# Mutational analysis of a minibinder against SseA

The target was the 3-mercaptopyruvate sulfurtransferase SseA from Bacillales, possibly a single domain of it.

Target sequence: MQDVQQASASGSVVLIDSRYARRYAGLEEPIDAKAGHIPGAVNYFWKDVLNADGRWSGVDALEERFVKLGKDDAIIVYCGSGVSACPNVIALEEAGYTNVKLYSGSWSDWISYEENAVAIGNAEAHKDV

Starting 63-residue minibinder: SEYERFRRRLNEVVKRLIKLEEEGYEDPEEARRLKEEFESLMYELRRLRKNGKPYRDYFIDSR

The binder's two helices initially covered a largely hydrophobic target surface formed by Trp46, Trp56, Val83, Cys86, Pro87, Val89 and Ile90, with salt bridges to Glu93 and Glu94 at its edge. The binder's C-terminal tail paired with the target strand containing Leu102. All structures and binding effects were computed, not measured. Each mutant was made from, and compared with, the best design so far, termed the working design.

## 1. D61P

D61P scored as a large predicted loss. Asp61, in the binder's tail, had formed a backbone hydrogen bond with target Met1. Proline removes a negative charge and restricts the backbone, but the mutant could not be docked reliably, so the cause remained unresolved. The starting design was retained.

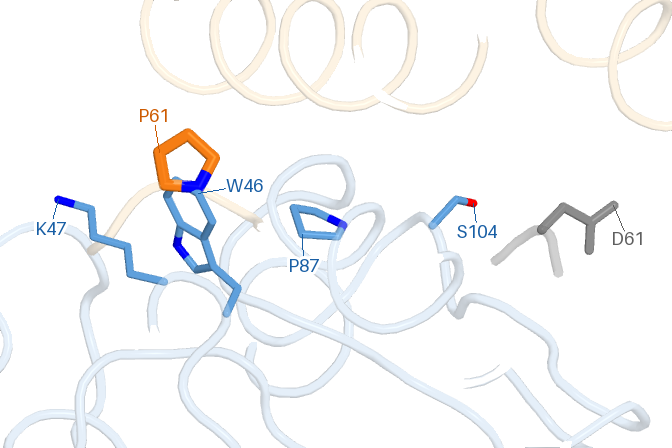
D61P overlaid on the earlier pose, with the old side chain gray, the new one orange, and target Trp46, Lys47, Pro87 and Ser104 blue. The close-ups each come from a single predicted structure, whose polar contacts are dashed; a bond that most other predictions lack is treated as absent in the text.

## 2. E21D+Y58T+S62P

Our model estimated that E21D+Y58T+S62P diminished binding. In helix 1, the shorter Asp21 lost Glu21's contacts with target Ser81 and Val83. Thr58 lay against target Trp56, giving up Tyr58's contacts with Val89, Glu93 and the Leu102 backbone, while Pro62 lost the serine's hydrogen bond to target Asp109. The binder also shifted, and no single mutation could be blamed. All were discarded.

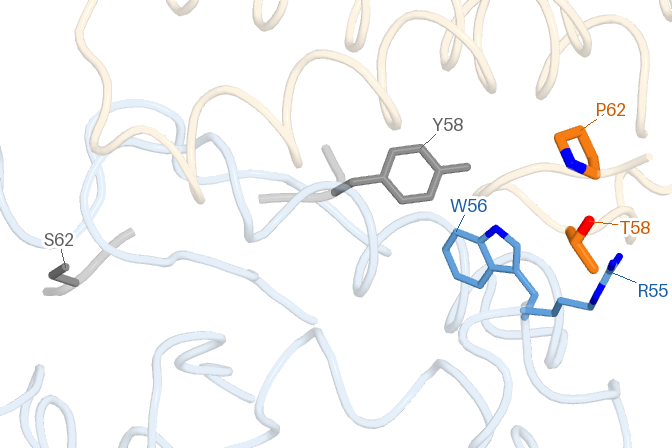
Y58T and S62P near target Arg55 and Trp56, with the old binder overlaid on the new pose.

## 3. N11G+I18L+F59Q

The N11G+I18L+F59Q mutant looked like a large step backward in predicted binding, and its placement was uncertain. Binder Asn11 had hydrogen-bonded to target Trp56, Ile18 had contacted Trp46, Ser84 and Pro87, and Phe59 had covered Cys86 and Leu102. Glycine may have destabilized helix 1, or glutamine may have suited the nonpolar surface poorly. The mutant was dropped.

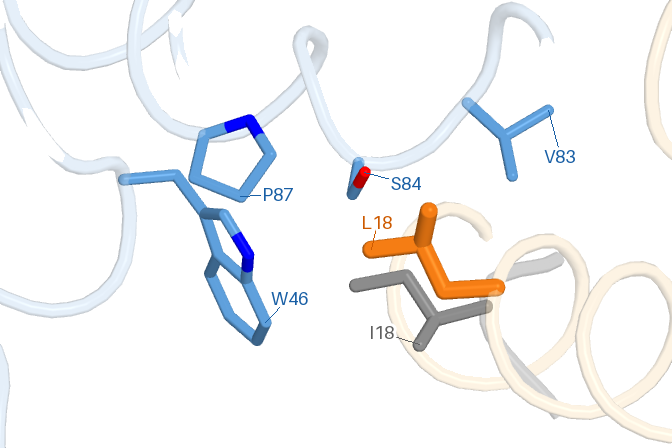
I18L overlaid on the earlier pose beside target Trp46, Val83, Ser84 and Pro87.

## 4. G24L

G24L probably improved binding, according to the model. Gly24, in the loop between the binder's helices, had made no persistent contact, whereas leucine reached target Pro30. The pose shifted: binder Tyr3 hydrogen-bonded to target Glu94 and Arg7 to the backbone of Trp56 and Ser57, while Val14 left Cys86 and Pro87. Both the added nonpolar contact and the repositioning may have contributed. This mutant became the working design.

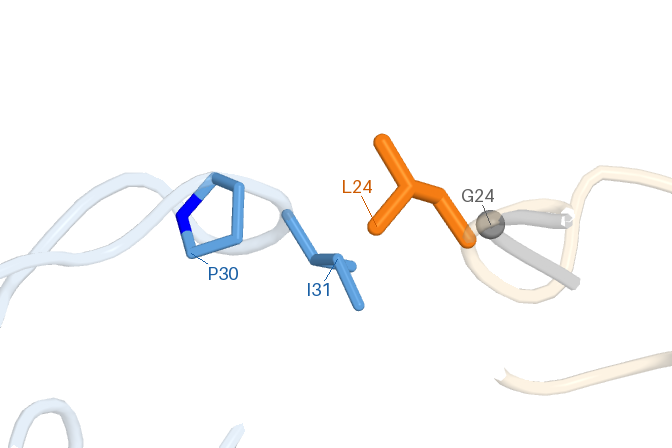
G24L beside target Pro30 and Ile31, with the old binder overlaid on the new pose.

## 5. M42W

M42W scored as neutral for predicted binding. In helix 2, Met42 had rested on target Cys86, Val89 and Ile90. Tryptophan kept Val89, reached Leu102, and both contacted and hydrogen-bonded to Glu93. However, binder Arg7 and Leu24 lost their packing against target Trp56 and Pro30, respectively, so gains and losses may have cancelled. Met42 was kept.

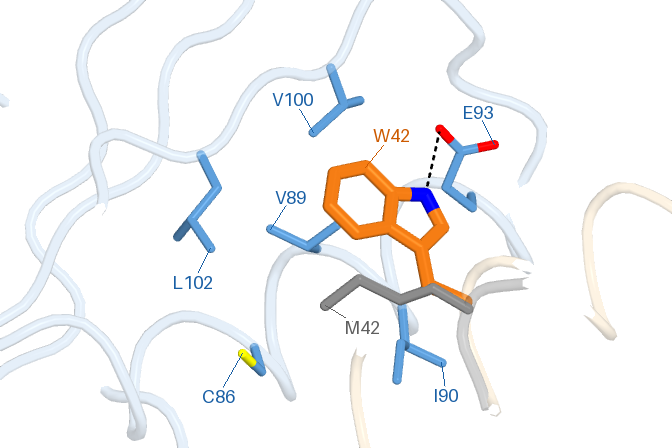
M42W among target Cys86, Val89, Ile90, Glu93 and Leu102.

## 6. V14I+E21D+N51R

Our model estimated that V14I+E21D+N51R boosted binding. Binder Ile14 preserved valine's contacts with target Leu50 and Trp56 and extended to Pro87. Asp21 kept the packing on target Trp46 and the salt bridge with Lys47, although the hydrogen bond to Trp46 disappeared. Binder loop position 51 had no stable contact before or after. Better hydrophobic filling at position 14 was a plausible explanation, but was not isolated. All three mutations were carried forward.

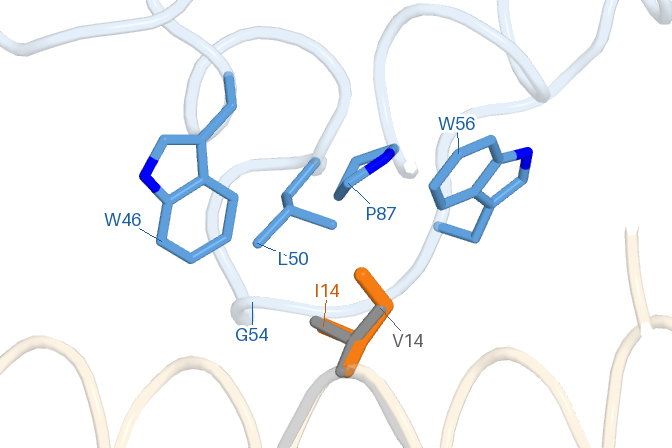
V14I among target Trp46, Leu50, Trp56 and Pro87.

## 7. L10M+K35N+L41M

The L10M+K35N+L41M mutant appeared to be a step backward in modelled binding. Binder Leu10 had bridged target Trp56 and Ile90. Met10 retained only Trp56, adding a backbone hydrogen bond, while Met41 made fuller contact with Ile90 than Leu41 had. Asn35 exchanged lysine's hydrogen bond to target Ser104 for contact with Val83. The loss of the leucine bridge may have mattered, as may binder Leu24's separation from target Pro30. The working design stood.

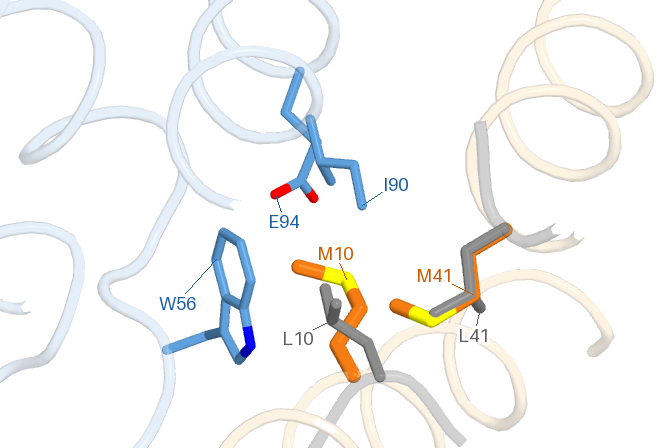
L10M and L41M near target Trp56, Ile90 and Glu94.

## 8. F6W+F38L+M42W+D61P

F6W+F38L+M42W+D61P probably strengthened binding in the model. Binder Phe6 had only grazed target Ile90, whereas Trp6 covered Ile90 and Glu94. Trp42 spanned target Val89, Ile90, Glu93 and Leu102, and the smaller Leu38 kept Cys86 but relinquished Pro87 and Ile90. Pro61 formed a backbone hydrogen bond with target Met1, which Asp61 no longer made in the working design.

M42W alone had been neutral and D61P alone strongly unfavorable, so their effects appeared to depend on context. Shrinking residue 38 may have made room for Trp42. The whole set entered the working design.

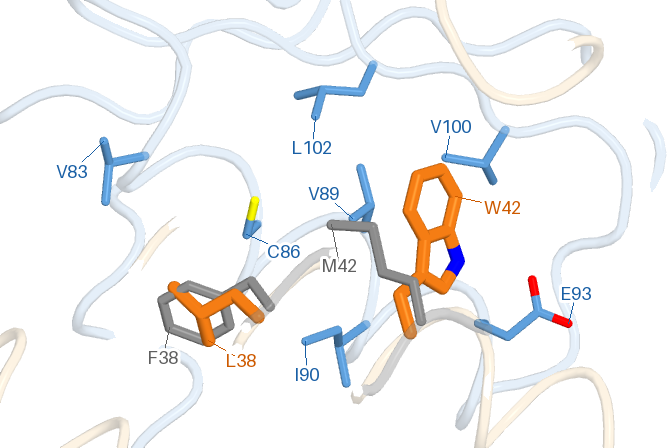
M42W and F38L against target Cys86, Val89, Ile90, Glu93 and Leu102.

## 9. W6N+I14M+R46K+I60N

W6N+I14M+R46K+I60N scored as a predicted loss. Binder Asn6 abandoned target Ile90 and Glu94, and Asn60 lost isoleucine's contacts with Asp3, Ile76, Lys101, Leu102 and Tyr103, including the backbone pairing. Lys46 only brushed target Glu93, which arginine had lain against. Met14 added contact with target Trp46, and the pose shifted. Replacing hydrophobic anchors with small polar residues was the likeliest cause. None of the mutations was kept.

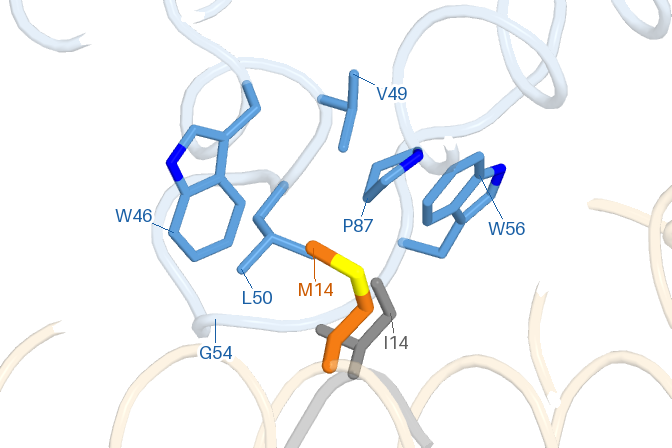
I14M among target Trp46, Leu50, Trp56 and Pro87.

## 10. I14D+I18L+L38Y+W42L

Our model estimated that I14D+I18L+L38Y+W42L weakened binding. Binder Asp14 lost target Pro87 and placed a charge against Leu50 and Trp56, where shedding water was probably costly. Leu42 no longer reached target Leu102. Leu18 added target Trp46 and Lys47, and Tyr38 added Pro87 and Ile90, but binder Leu24 left target Pro30 and Ile31. The new contacts apparently did not compensate, and the mutant was rejected.

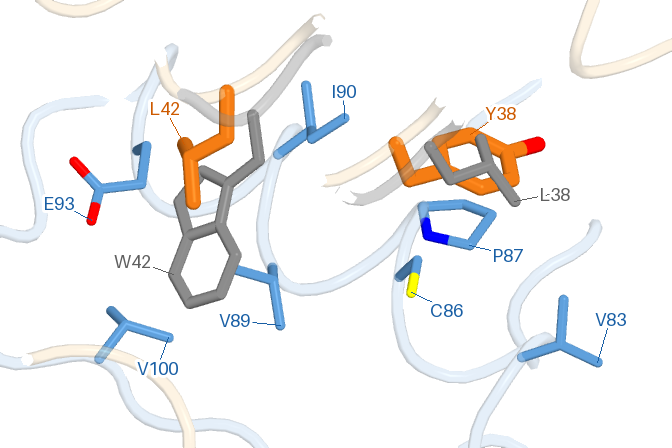
W42L and L38Y against target Cys86, Pro87, Val89, Ile90 and Glu93.

## 11. L34I+Y58D+S62P

The L34I+Y58D+S62P mutant looked about even with the working design in predicted binding. In helix 2, Ile34 was as marginal to target Val83 as Leu34 had been. In the tail, Asp58 lost the backbone pairing with target Leu102, and Pro62 lost faint contacts with Gly105 and Asp109. Gains elsewhere, including a salt bridge from binder Arg46 to target Glu93, may have offset these losses. The mutations were not adopted.

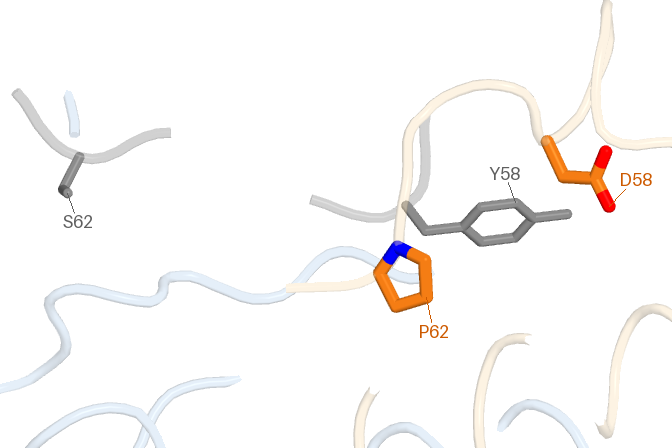
S62P and Y58D, with the old binder overlaid on the new pose and no target residue close enough to draw.

## 12. R49K

R49K probably made no difference to modelled binding. In helix 2, Arg49 had lain against target Glu94 and hydrogen-bonded to its backbone. Lysine lost the packing but bonded to the backbone of both Glu93 and Glu94, suggesting that either long, positive donor suited this site. Arg49 was retained.

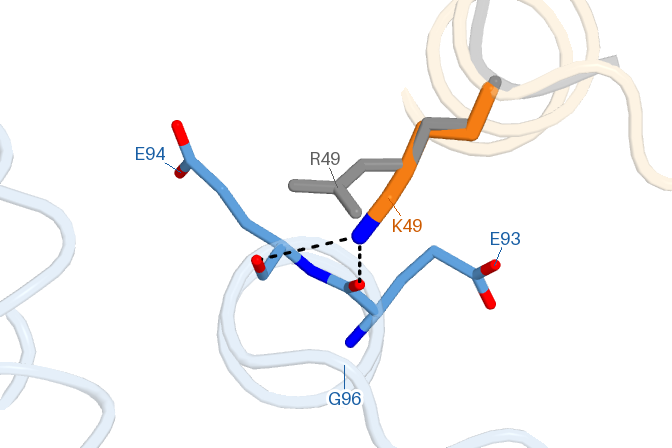
R49K near target Glu93, Glu94 and Gly96.

## 13. N11I+L45H+I60E

N11I+L45H+I60E scored as a large predicted loss, and no reliable binding mode emerged. Binder Asn11 had contacted target Arg55 and hydrogen-bonded to the Trp56 backbone, which an isoleucine side chain cannot do. Leu45 had lain along target Glu93 and Glu94. Glutamate at position 60 would bring a charge near target Ile76, Leu102 and the acidic Asp3. As with I60N, a polar replacement accompanied a decline, although neither was tested alone. The mutant was discarded.

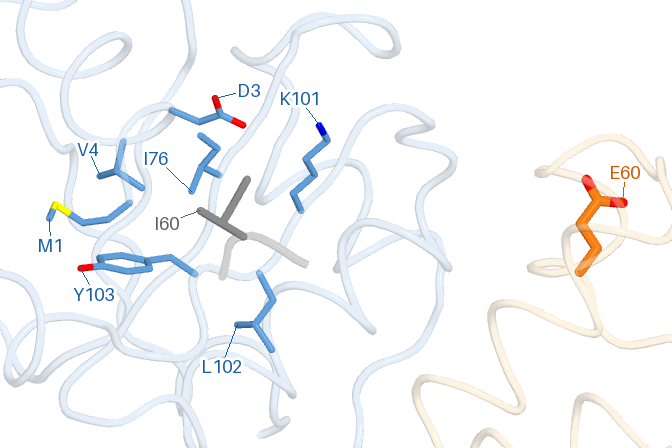
I60E overlaid on the earlier pose near target Asp3, Ile76, Lys101, Leu102 and Tyr103.

## 14. L10R+D21E+L41M

Our model estimated that L10R+D21E+L41M sharply diminished binding. Binder Arg10 kept target Trp56 but traded Ile90 for a salt bridge with Glu94. Binder Arg7 lost its own bridge to Glu94 and its hydrogen bonds to the backbone of target Trp56 and Ser57, suggesting competition between the arginines. Glu21 reproduced aspartate's contacts with target Trp46 and Lys47, and residue 41 remained marginal to Ile90. L10R was thus the main suspect, though unproven. The working design was unchanged.

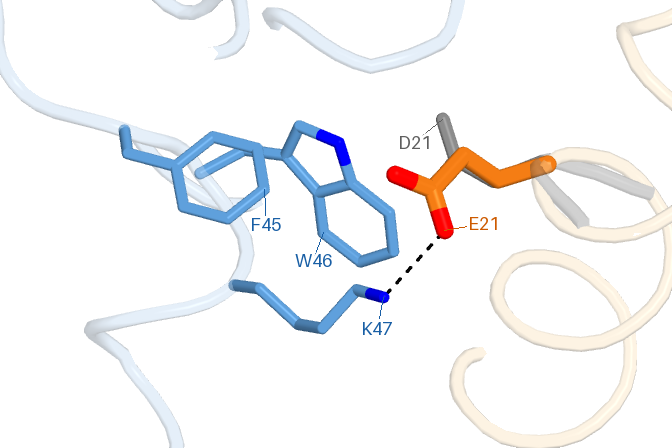
D21E beside target Phe45, Trp46 and Lys47.

## 15. Y58D

The Y58D mutant appeared essentially unchanged in predicted binding. Like tyrosine, binder Asp58 paired with target Leu102 through its backbone, suggesting that this side chain mattered little in the working design. Binder Arg46 gained a salt bridge with target Glu93, while Tyr25 and Lys53 lost contact with Val83 and Thr98, respectively. Tyr58 was kept.

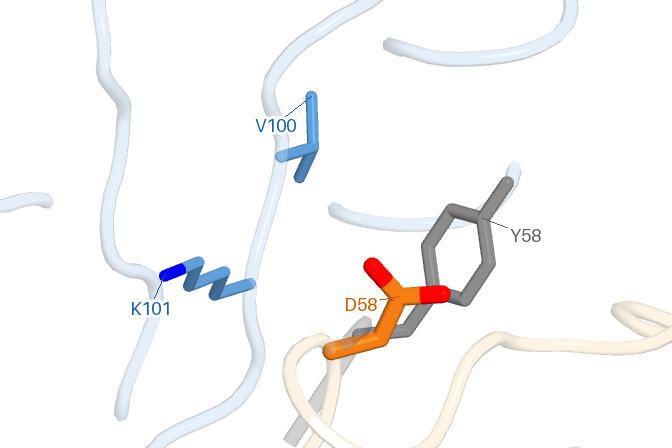
Y58D beside target Val100 and Lys101.

## 16. E4R+K35M+Y58D

E4R+K35M+Y58D probably had no net effect on computed binding. Binder position 4, in helix 1, stayed clear of the target despite the charge reversal. Met35 replaced lysine's contact with target Gly82 by packing against Val83 and Cys86, and Asp58 again preserved the pairing with Leu102. The contacts did not reveal why the added hydrophobic packing brought no benefit. The mutations were not adopted.

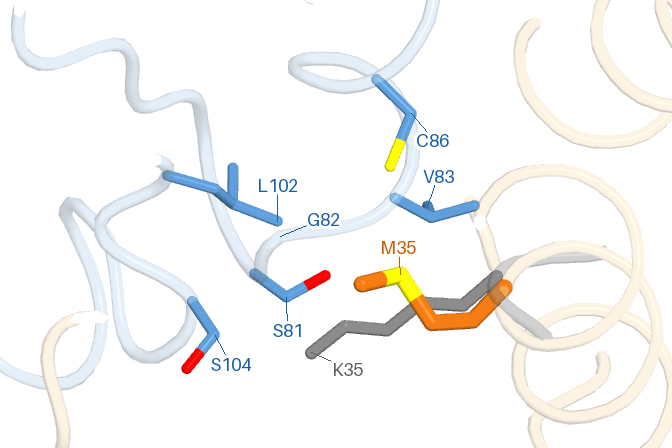
K35M near target Gly82, Val83, Cys86 and Leu102.

## Final design and target preferences

Mutant 8 was the best design overall, carrying F6W+V14I+E21D+G24L+F38L+M42W+N51R+D61P. Its interface was modelled with confidence, and its predicted binding was far better than that of the starting design.

Final sequence: SEYERWRRRLNEVIKRLIKLDEELYEDPEEARRLKEELESLWYELRRLRKRGKPYRDYFIPSR

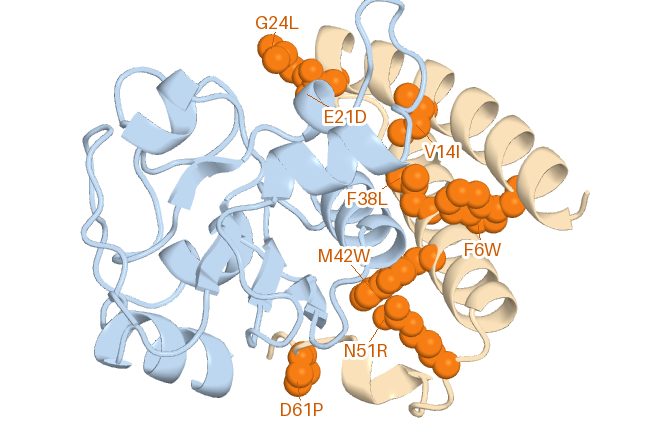
The final complex, with the target pale blue, the binder pale orange, and side chains that differ from the start as orange spheres.

The predictions favored hydrophobic coverage of the target's central surface, although most positions were varied only in combination. Binder Trp6, Leu10 and Trp42 converged on target Ile90, Ile14 filled the space among Leu50, Trp56 and Pro87, and Leu38 covered Cys86. At the periphery, the models favored a nonpolar residue at binder position 24 against target Pro30 and Ile31, and at position 60 against Ile76 and Leu102.

Around this core, the favored design placed hydrogen-bond donors at binder positions 7 and 11 toward the target Trp56 backbone, and an acid at position 21 opposite Lys47. Binder Arg7 and Arg51 formed salt bridges with target Glu94 and Glu93, respectively. Position 49 tolerated arginine or lysine, and position 58 tyrosine or aspartate.

The predictions argued against charged or small polar residues at binder positions 6, 10, 14 and 60, and against replacing Asn11 with a residue lacking a side-chain donor. Extra contacts alone were not reliably rewarded, particularly when they came at the expense of these anchors.